# Mutating a minibinder against isopentenyl-diphosphate Delta-isomerase

How does a small protein cover a patch of mostly greasy side chains while also satisfying the polar backbone of a neighboring strand? That is the problem this site on an Actinomycetes isopentenyl-diphosphate Delta-isomerase poses for a 69-residue minibinder. All structures and binding effects here are computed rather than measured, and may be mistaken.

Target sequence: MTRFSVVPSSYVYLRRGRAVLLQLRQNTGYMDGCWAAGAAGHVERGETAVDAAIREVREELGLSLAPASLTPVAVMQRTAGTDDPIEQRVDWFFVCDEWEGEPEILEPRKCAELAWFDLDALPDRLPAYEREALGALRAGAGATLLAHGF

Starting binder: RTITVTLNVTNLPPQVTVDILQEMLDIVFGDEPLSDEQIERRISELVDEVDKELPDDASVEATVEFTDN

Folding the sequences together gives this model.
């Protein structure tokens, strides 16, 4: 018998005051044309969610973050309402208030733009699950376990 | 219905918070269904176990909410 499994991903929101850095997705095949976390990606074999968050920020934004600078915002078990294994997800969301240097677009084929958005004025074209996670961040309630799509 | 669990943490390394969240995922979304009361009890027990091992200047508390869709 096959055990139920999920695809883990990490998302990082760099924060400056009340604004978060988002990237405009292009040419990824998923949520293209939406604003999304400044860096995000699958947790790979041998990594924790924190390890993946650090790696993705380095690869996509050119910043090296200390593990202590990543604050968990939410963890979300998510589905698209199907039995497809790729649609069974666990998303880890982090916020980071401290970094050295300036974020850069290091994957311009997949990222059209970086922009800062106030948490009270998030863009309309934002994936629903990220809007939920950013809602938890905006509320300031502490690290939150969420369910999405069930 | 939808469940939300919020951790309020003080002076915890982020990895400790991630570990707690992972345990809560196993309680809430594990293979065997639990009643709302069982979920709240299991989360309370988990958080209490972690909190009692923390230094005096660190703490963790959990709030569990159930919301109709």
């Amino acid at each position: 018998m096959t055990r139920f499994s999920v695809v883990p991903s990490s998302y990082v929101y760099l924060r400056r005051g009340r604004a978060v850095l988002l990237q405009l997705r292009q040419n990824t095949g998923y949520m293209d044309g939406c604003w999304a976390a400044g860096a995000a990606g699958h947790v790979e074999r041998g990594e924790t969610a924190v390890d993946a968050a650090i790696r993705e920020v380095r690869e996509e934004l050119g910043l090296s973050l200390a593990p202590a600078s990543l604050t968990p915002v939410a963890v979300m078990q998510r589905t698209a309402g199907t039995d497809d294994p790729i649609e069974q997800r666990v998303d880890w969301f982090f916020v980071c208030d401290e970094w050295e240097g300036e974020p850069e677009i290091l994957e311009p084929r997949k990222c059209a733009e970086l922009a800062w958005f106030d948490l009270d004025a998030l863009p309309d074209r934002l994936p629903a699950y990220e809007r939920e996670a950013l809602g938890a961040l905006r509320a300031g309630a502490g690290a939150t376990l969420l369910a999405h799509g069930f | 219905r939808t469940i939300t669990v919020t951790l309020n943490v003080t002076n915890l390394p982020p990895q400790v918070t991630v570990d707690i969240l992972q345990e809560m995922l196993d309680i809430v979304f594990g293979d065997e269904p639990l009643s709302d009361e069982q979920i709240e009890r299991r989360i309370s027990e988990l958080v209490d176990e972690v909190d009692k091992e923390l230094p005096d200047d660190a703490s963790v508390e959990a709030t569990v909410e159930f919301t109709d869709n």

The binder's first strand pairs with the target, V5 and L7 making backbone hydrogen bonds to target L145 and A143. Its first helix lies across target P72, V75, W92, F94 and L145. Each trial mutates the running best, initially this starting binder.

## Trial 1: T6L and L21W

Q: Is the T6L/L21W variant a stronger binder?

A: No, it is predicted to be far weaker. Beforehand, T6 rests against target A141 and G142, and helix residue L21 against target V75 and W92. The variant has no reliable placement. Tryptophan may be too bulky here, but either mutation could be responsible.

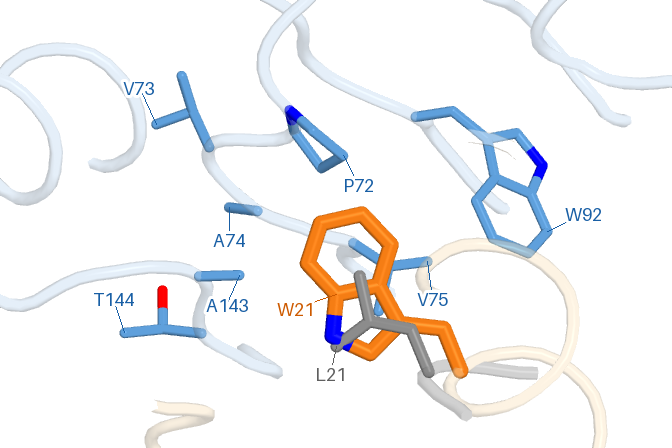
L21W near target V75 and W92, with the old side chain gray, the new one orange and target residues blue. Each close-up shows one of several predicted models, with close polar atoms joined by dashes; the description keeps to bonds found in a majority of the models.

## Trial 2: I3F and P14D

Q: Do I3F and P14D disrupt association with the target?

A: Yes, predicted association suffers. Strand residue I3 only grazes the target, while P14, early in the helix, meets target A68, L70 and P72. The new arrangement is uncertain, though a charged aspartate plausibly suits that nonpolar patch poorly.

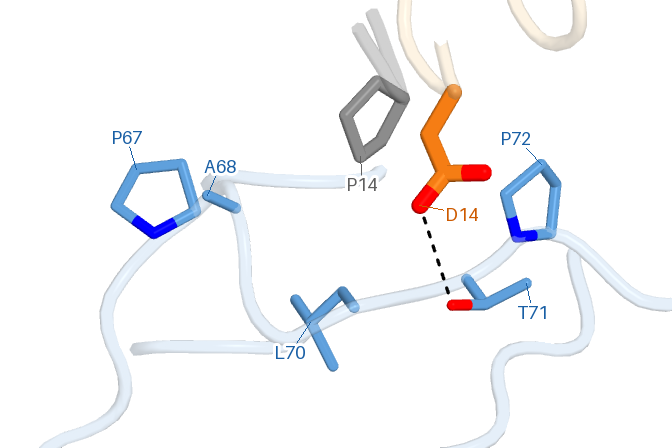
P14D beside target A68, L70 and P72.

## Trial 3: V5S and L21V

Q: If only improved binding counts, does V5S/L21V qualify?

A: It doesn't; computed binding drops sharply, and no dependable complex emerges. Serine may destabilize the pairing strand, and the shorter valine may fall short of target V75 and W92.

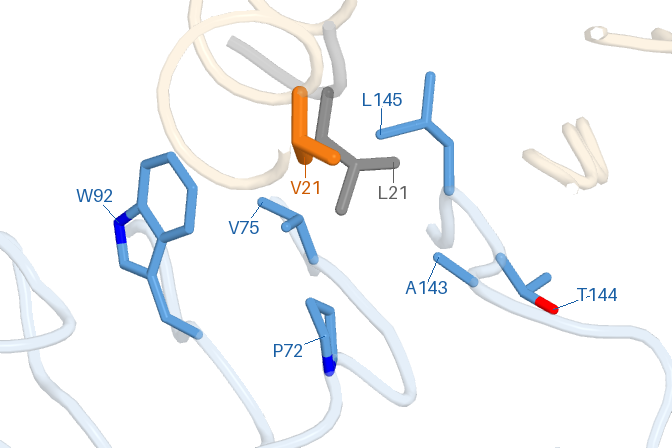
L21V beside target V75 and W92.

## Trial 4: L7F and L25R

Q: Is binding lost with L7F and L25R?

A: Yes, predicted binding declines. F7 keeps the backbone bond to target A143 but loses leucine's packing there. On the helix, R25 trades target V75 and W92 for V90 and a hydrogen bond to Q77, while retaining L145. The two effects cannot be separated here.

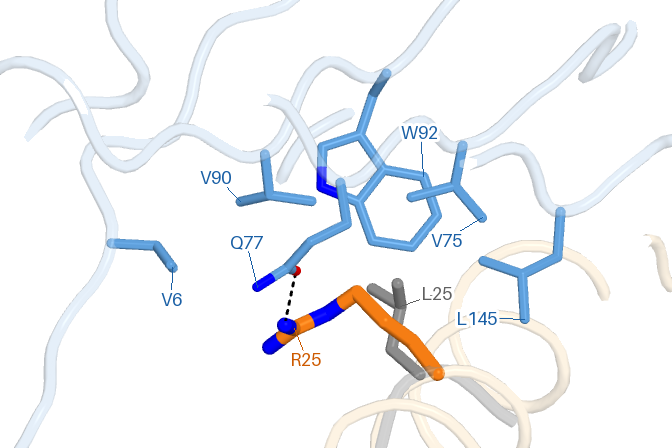
L25R among target V75, Q77, V90 and W92.

## Trial 5: P13S and D51N

Q: Do P13S and D51N make the binder less effective?

A: No, it is modelled as more effective and becomes the running best. Neither loop position 13 nor position 51, in the second helix, steadily touches the target before or after. Binder V5 gains packing against target L145 as binder M24 loses it, which hardly explains the improvement.

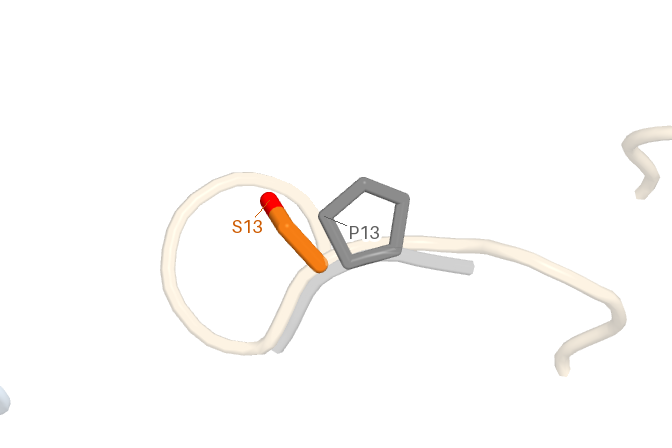
P13S, with no target residue close enough to draw.

## Trial 6: V5F and L7A

Q: Is V5F/L7A a gain-of-binding variant?

A: No, it is predicted to lose binding heavily. Both backbone bonds survive and F5 still meets target L145, but A7 gives up packing against target A143. Binder L21 and L25 both leave target V75, and L25 also leaves target W92. Resizing these strand residues may unseat the helix.

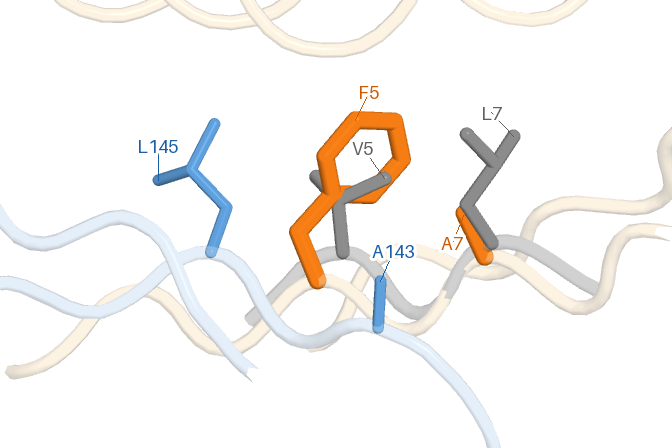
V5F and L7A beside target A143 and L145.

## Trial 7: V28I and F29H

Q: Do V28I and F29H make a stronger binder?

A: No, a weaker one is predicted. Late in the helix, I28 presses more closely on target L145. H29 hydrogen-bonds to target Q77 but drops phenylalanine's contacts with target L145 and A147, suggesting that the polar bond does not repay the lost nonpolar cover.

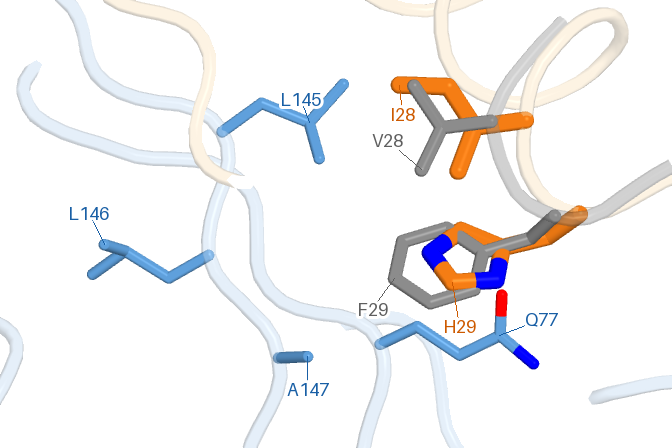
F29H and V28I near target Q77, L145 and A147.

## Trial 8: T6H and L25Q

Q: Is association disrupted by T6H and L25Q?

A: Yes, modelled association weakens. H6 leaves target A141 and G142 and merely brushes A143 and T144. Q25 exchanges target V75, W92 and L145 for V90. Thinner packing at either position could account for the decline.

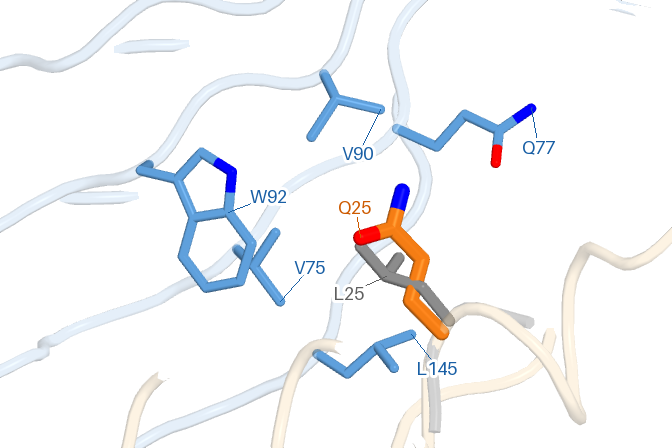
L25Q among target V75, V90, W92 and L145.

## Trial 9: L12V and E65R

Q: Do L12V and E65R earn a place on a shortlist of improvements?

A: They do; predicted binding rises, giving a new running best. Position 12, in a loop, and position 65, in the second strand, make no lasting target contact in either form. Binder V5 loses its packing against target L145, so the contacts leave this gain unexplained.

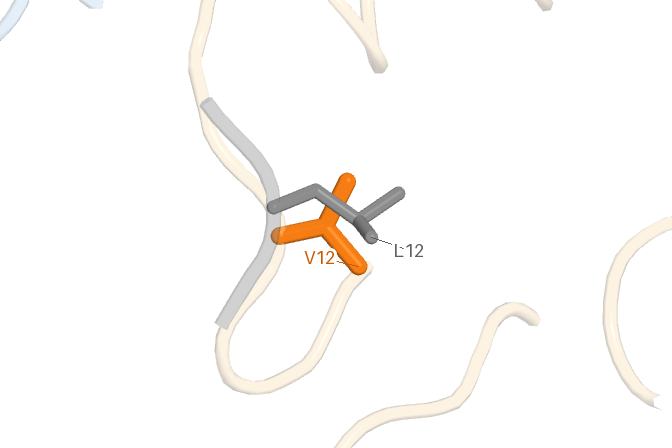
L12V, with no target residue within drawing range.

## Trial 10: N8H and V18Q

Q: Do N8H and V18Q cost any binding?

A: Yes, computed binding falls steeply. H8 preserves the strand's hydrogen bond to the target A141 backbone and adds packing there. Helix residue V18 sits against target W92 and F94, whereas Q18 retains only W92. A polar amide in that aromatic patch is the likelier culprit.

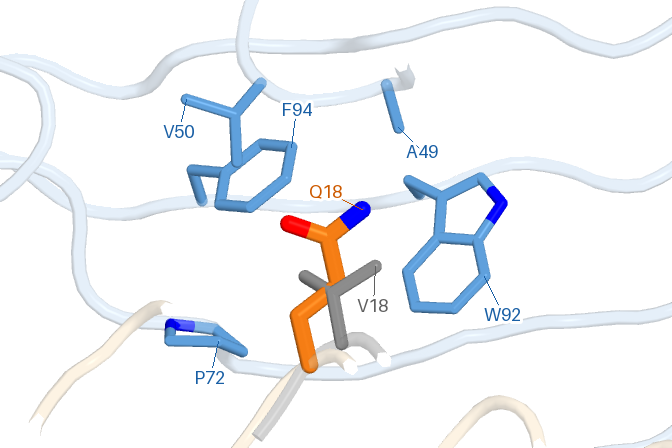
V18Q beside target W92 and F94.

## Trial 11: P14K and D31H

Q: Is the binder less effective with P14K and D31H?

A: Yes, it is expected to bind less well. K14 replaces proline's packing on target A68 and L70 with hydrogen bonds to T71 and the A68 backbone, lying against T71 and P72. Loop residue H31 only skims target F4. Binder V18 loses target F94 and binder L25 loses target W92, so the new bonds may come at the expense of helix packing.

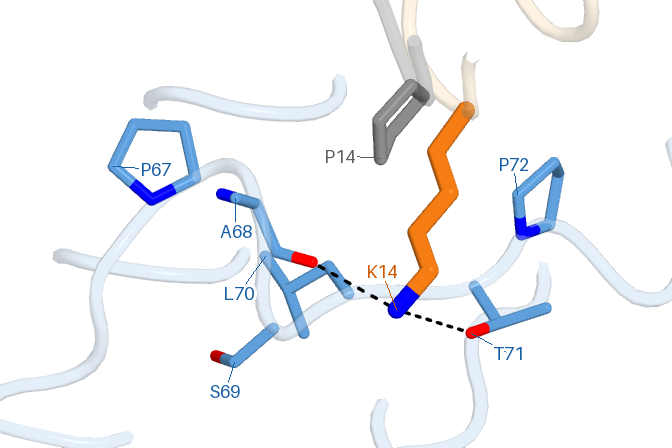
P14K near target A68, T71 and P72.

## Trial 12: R1S and E49R

Q: Should R1S/E49R count as a gain-of-binding variant?

A: Yes, it gains predicted binding and becomes the running best. The binder's first residue and position 49, in the second helix, lack steady target contacts either way. Binder F29 picks up target F150, while it and V28 release target L145. Any benefit is presumably indirect.

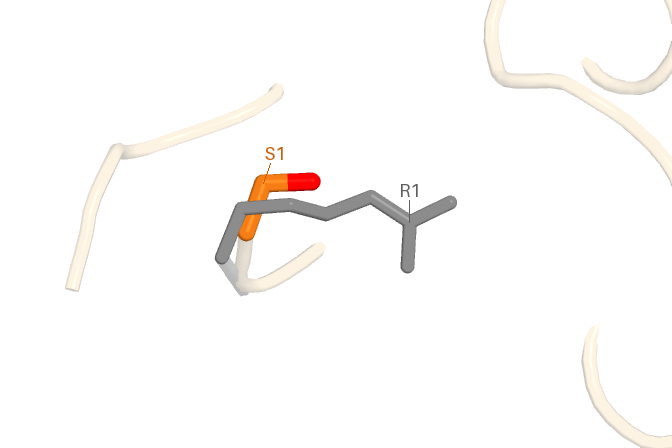
R1S, with no target residue near enough to show.

## Trial 13: T4W and V18Y

Q: Does T4W/V18Y bind more strongly?

A: No, it is modelled as much weaker. W4 turns a glancing strand contact into packing on target T144 and L146. Y18 keeps target W92 and F94, adds A49 and V50, and hydrogen-bonds to the A49 backbone. Yet binder P14 loses target A68, L70 and P72, hinting that the added bulk displaces that end of the helix.

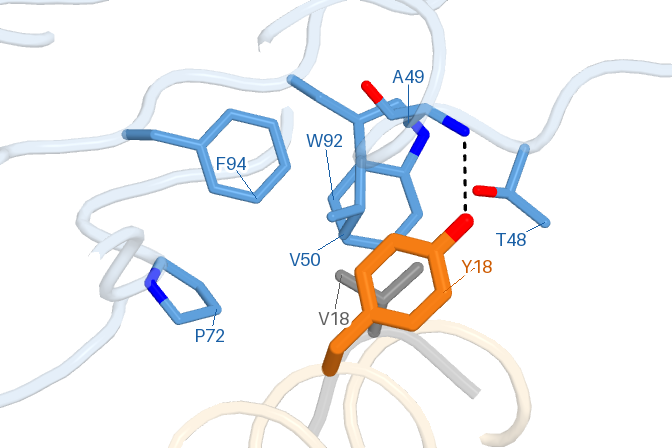
V18Y among target A49, V50, W92 and F94.

## Trial 14: L21A and M24S

Q: Is binding lost with L21A and M24S?

A: Yes, the predicted loss is large, and the binder's position becomes uncertain. In the running best, L21 covers target V75 and W92, while M24 scarcely reaches target L145. Alanine probably leaves a hollow under the helix.

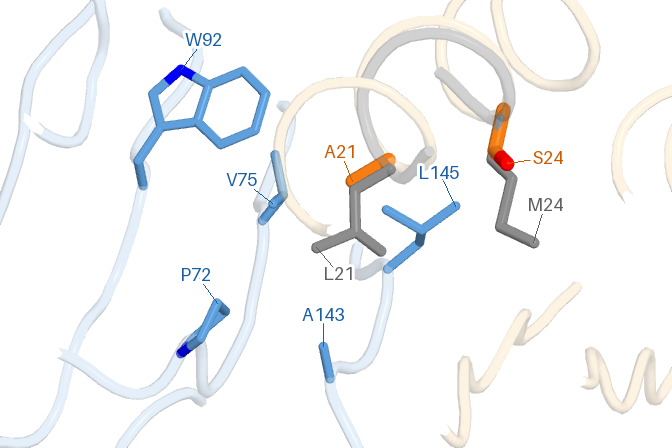
L21A and M24S near target V75, W92 and L145.

## Trial 15: M24A and V60A

Q: Do M24A and V60A render the binder less effective?

A: No, it is predicted to be about equally effective, so the running best stays. A24 grazes target L145 as methionine does, and position 60, in the second strand, remains off the interface. This tolerance points toward L21A as the main problem in trial 14.

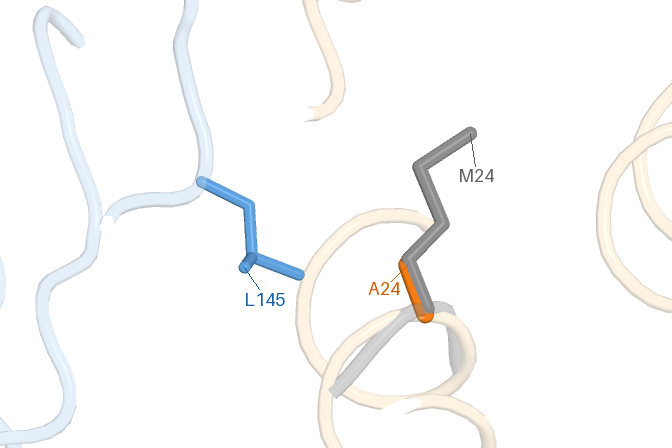
M24A beside target L145.

## Trial 16: I3T and L25R

Q: Does I3T/L25R gain binding?

A: No, computed binding is roughly neutral, and the mutations are not kept. Position 3 remains marginal. R25 again swaps target V75 and W92 for V90 and a hydrogen bond to Q77, its long stem plausibly supplying the retained packing on L145. Binder V28 and F29 regain target L145. This casts suspicion on L7F in trial 4, although the backgrounds differ.

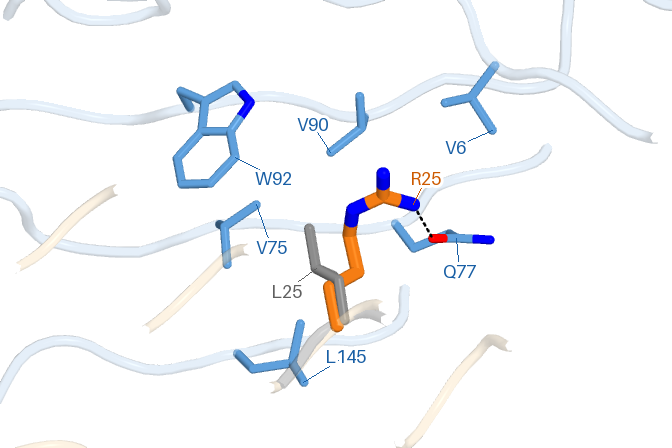
L25R near target Q77, V90 and L145.

## The final design: R1S, L12V, P13S, E49R, D51N and E65R

The overall best comes from trial 12 and is predicted to bind far better than the start. Its mutations arrive in pairs, so none earns individual credit.

Final binder: STITVTLNVTNVSPQVTVDILQEMLDIVFGDEPLSDEQIERRISELVDRVNKELPDDASVEATVRFTDN

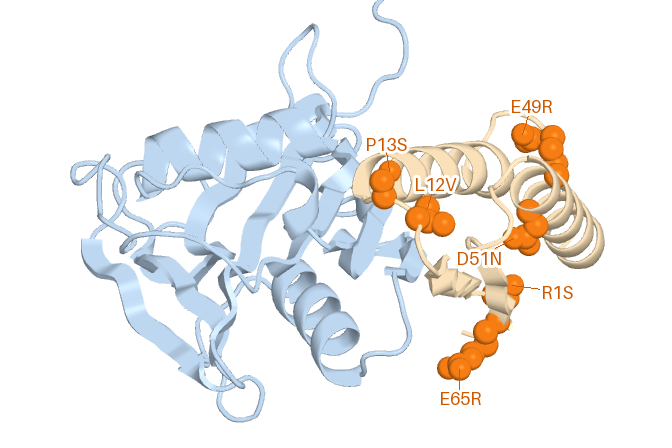
The final complex, with the target pale blue, the binder pale orange and side chains that differ from the start as orange spheres.

## What this target wants

The predictions favor a paired strand beside a closely fitted nonpolar helix. On the strand, keep aliphatic V5 and L7, backbone-bonded to target L145 and A143, and T6 against target A141 and G142. On the helix, the preferred residues are proline at 14 for target A68, L70 and P72, compact valine at 18 for target W92 and F94, leucine at 21 for target V75 and W92, and phenylalanine at 29 for target Q77, A147 and F150.

Binder position 24 tolerates alanine, and position 25 accepts leucine or, in one setting, arginine. Although the mutations are paired, the predictions argue against resizing 5, 7 or 21, charging 14, making 18 polar or bulky, and making 29 polar. Extra hydrogen bonds do not guarantee improvement: every predicted gain here leaves the contacting residues in place and changes positions outside the interface.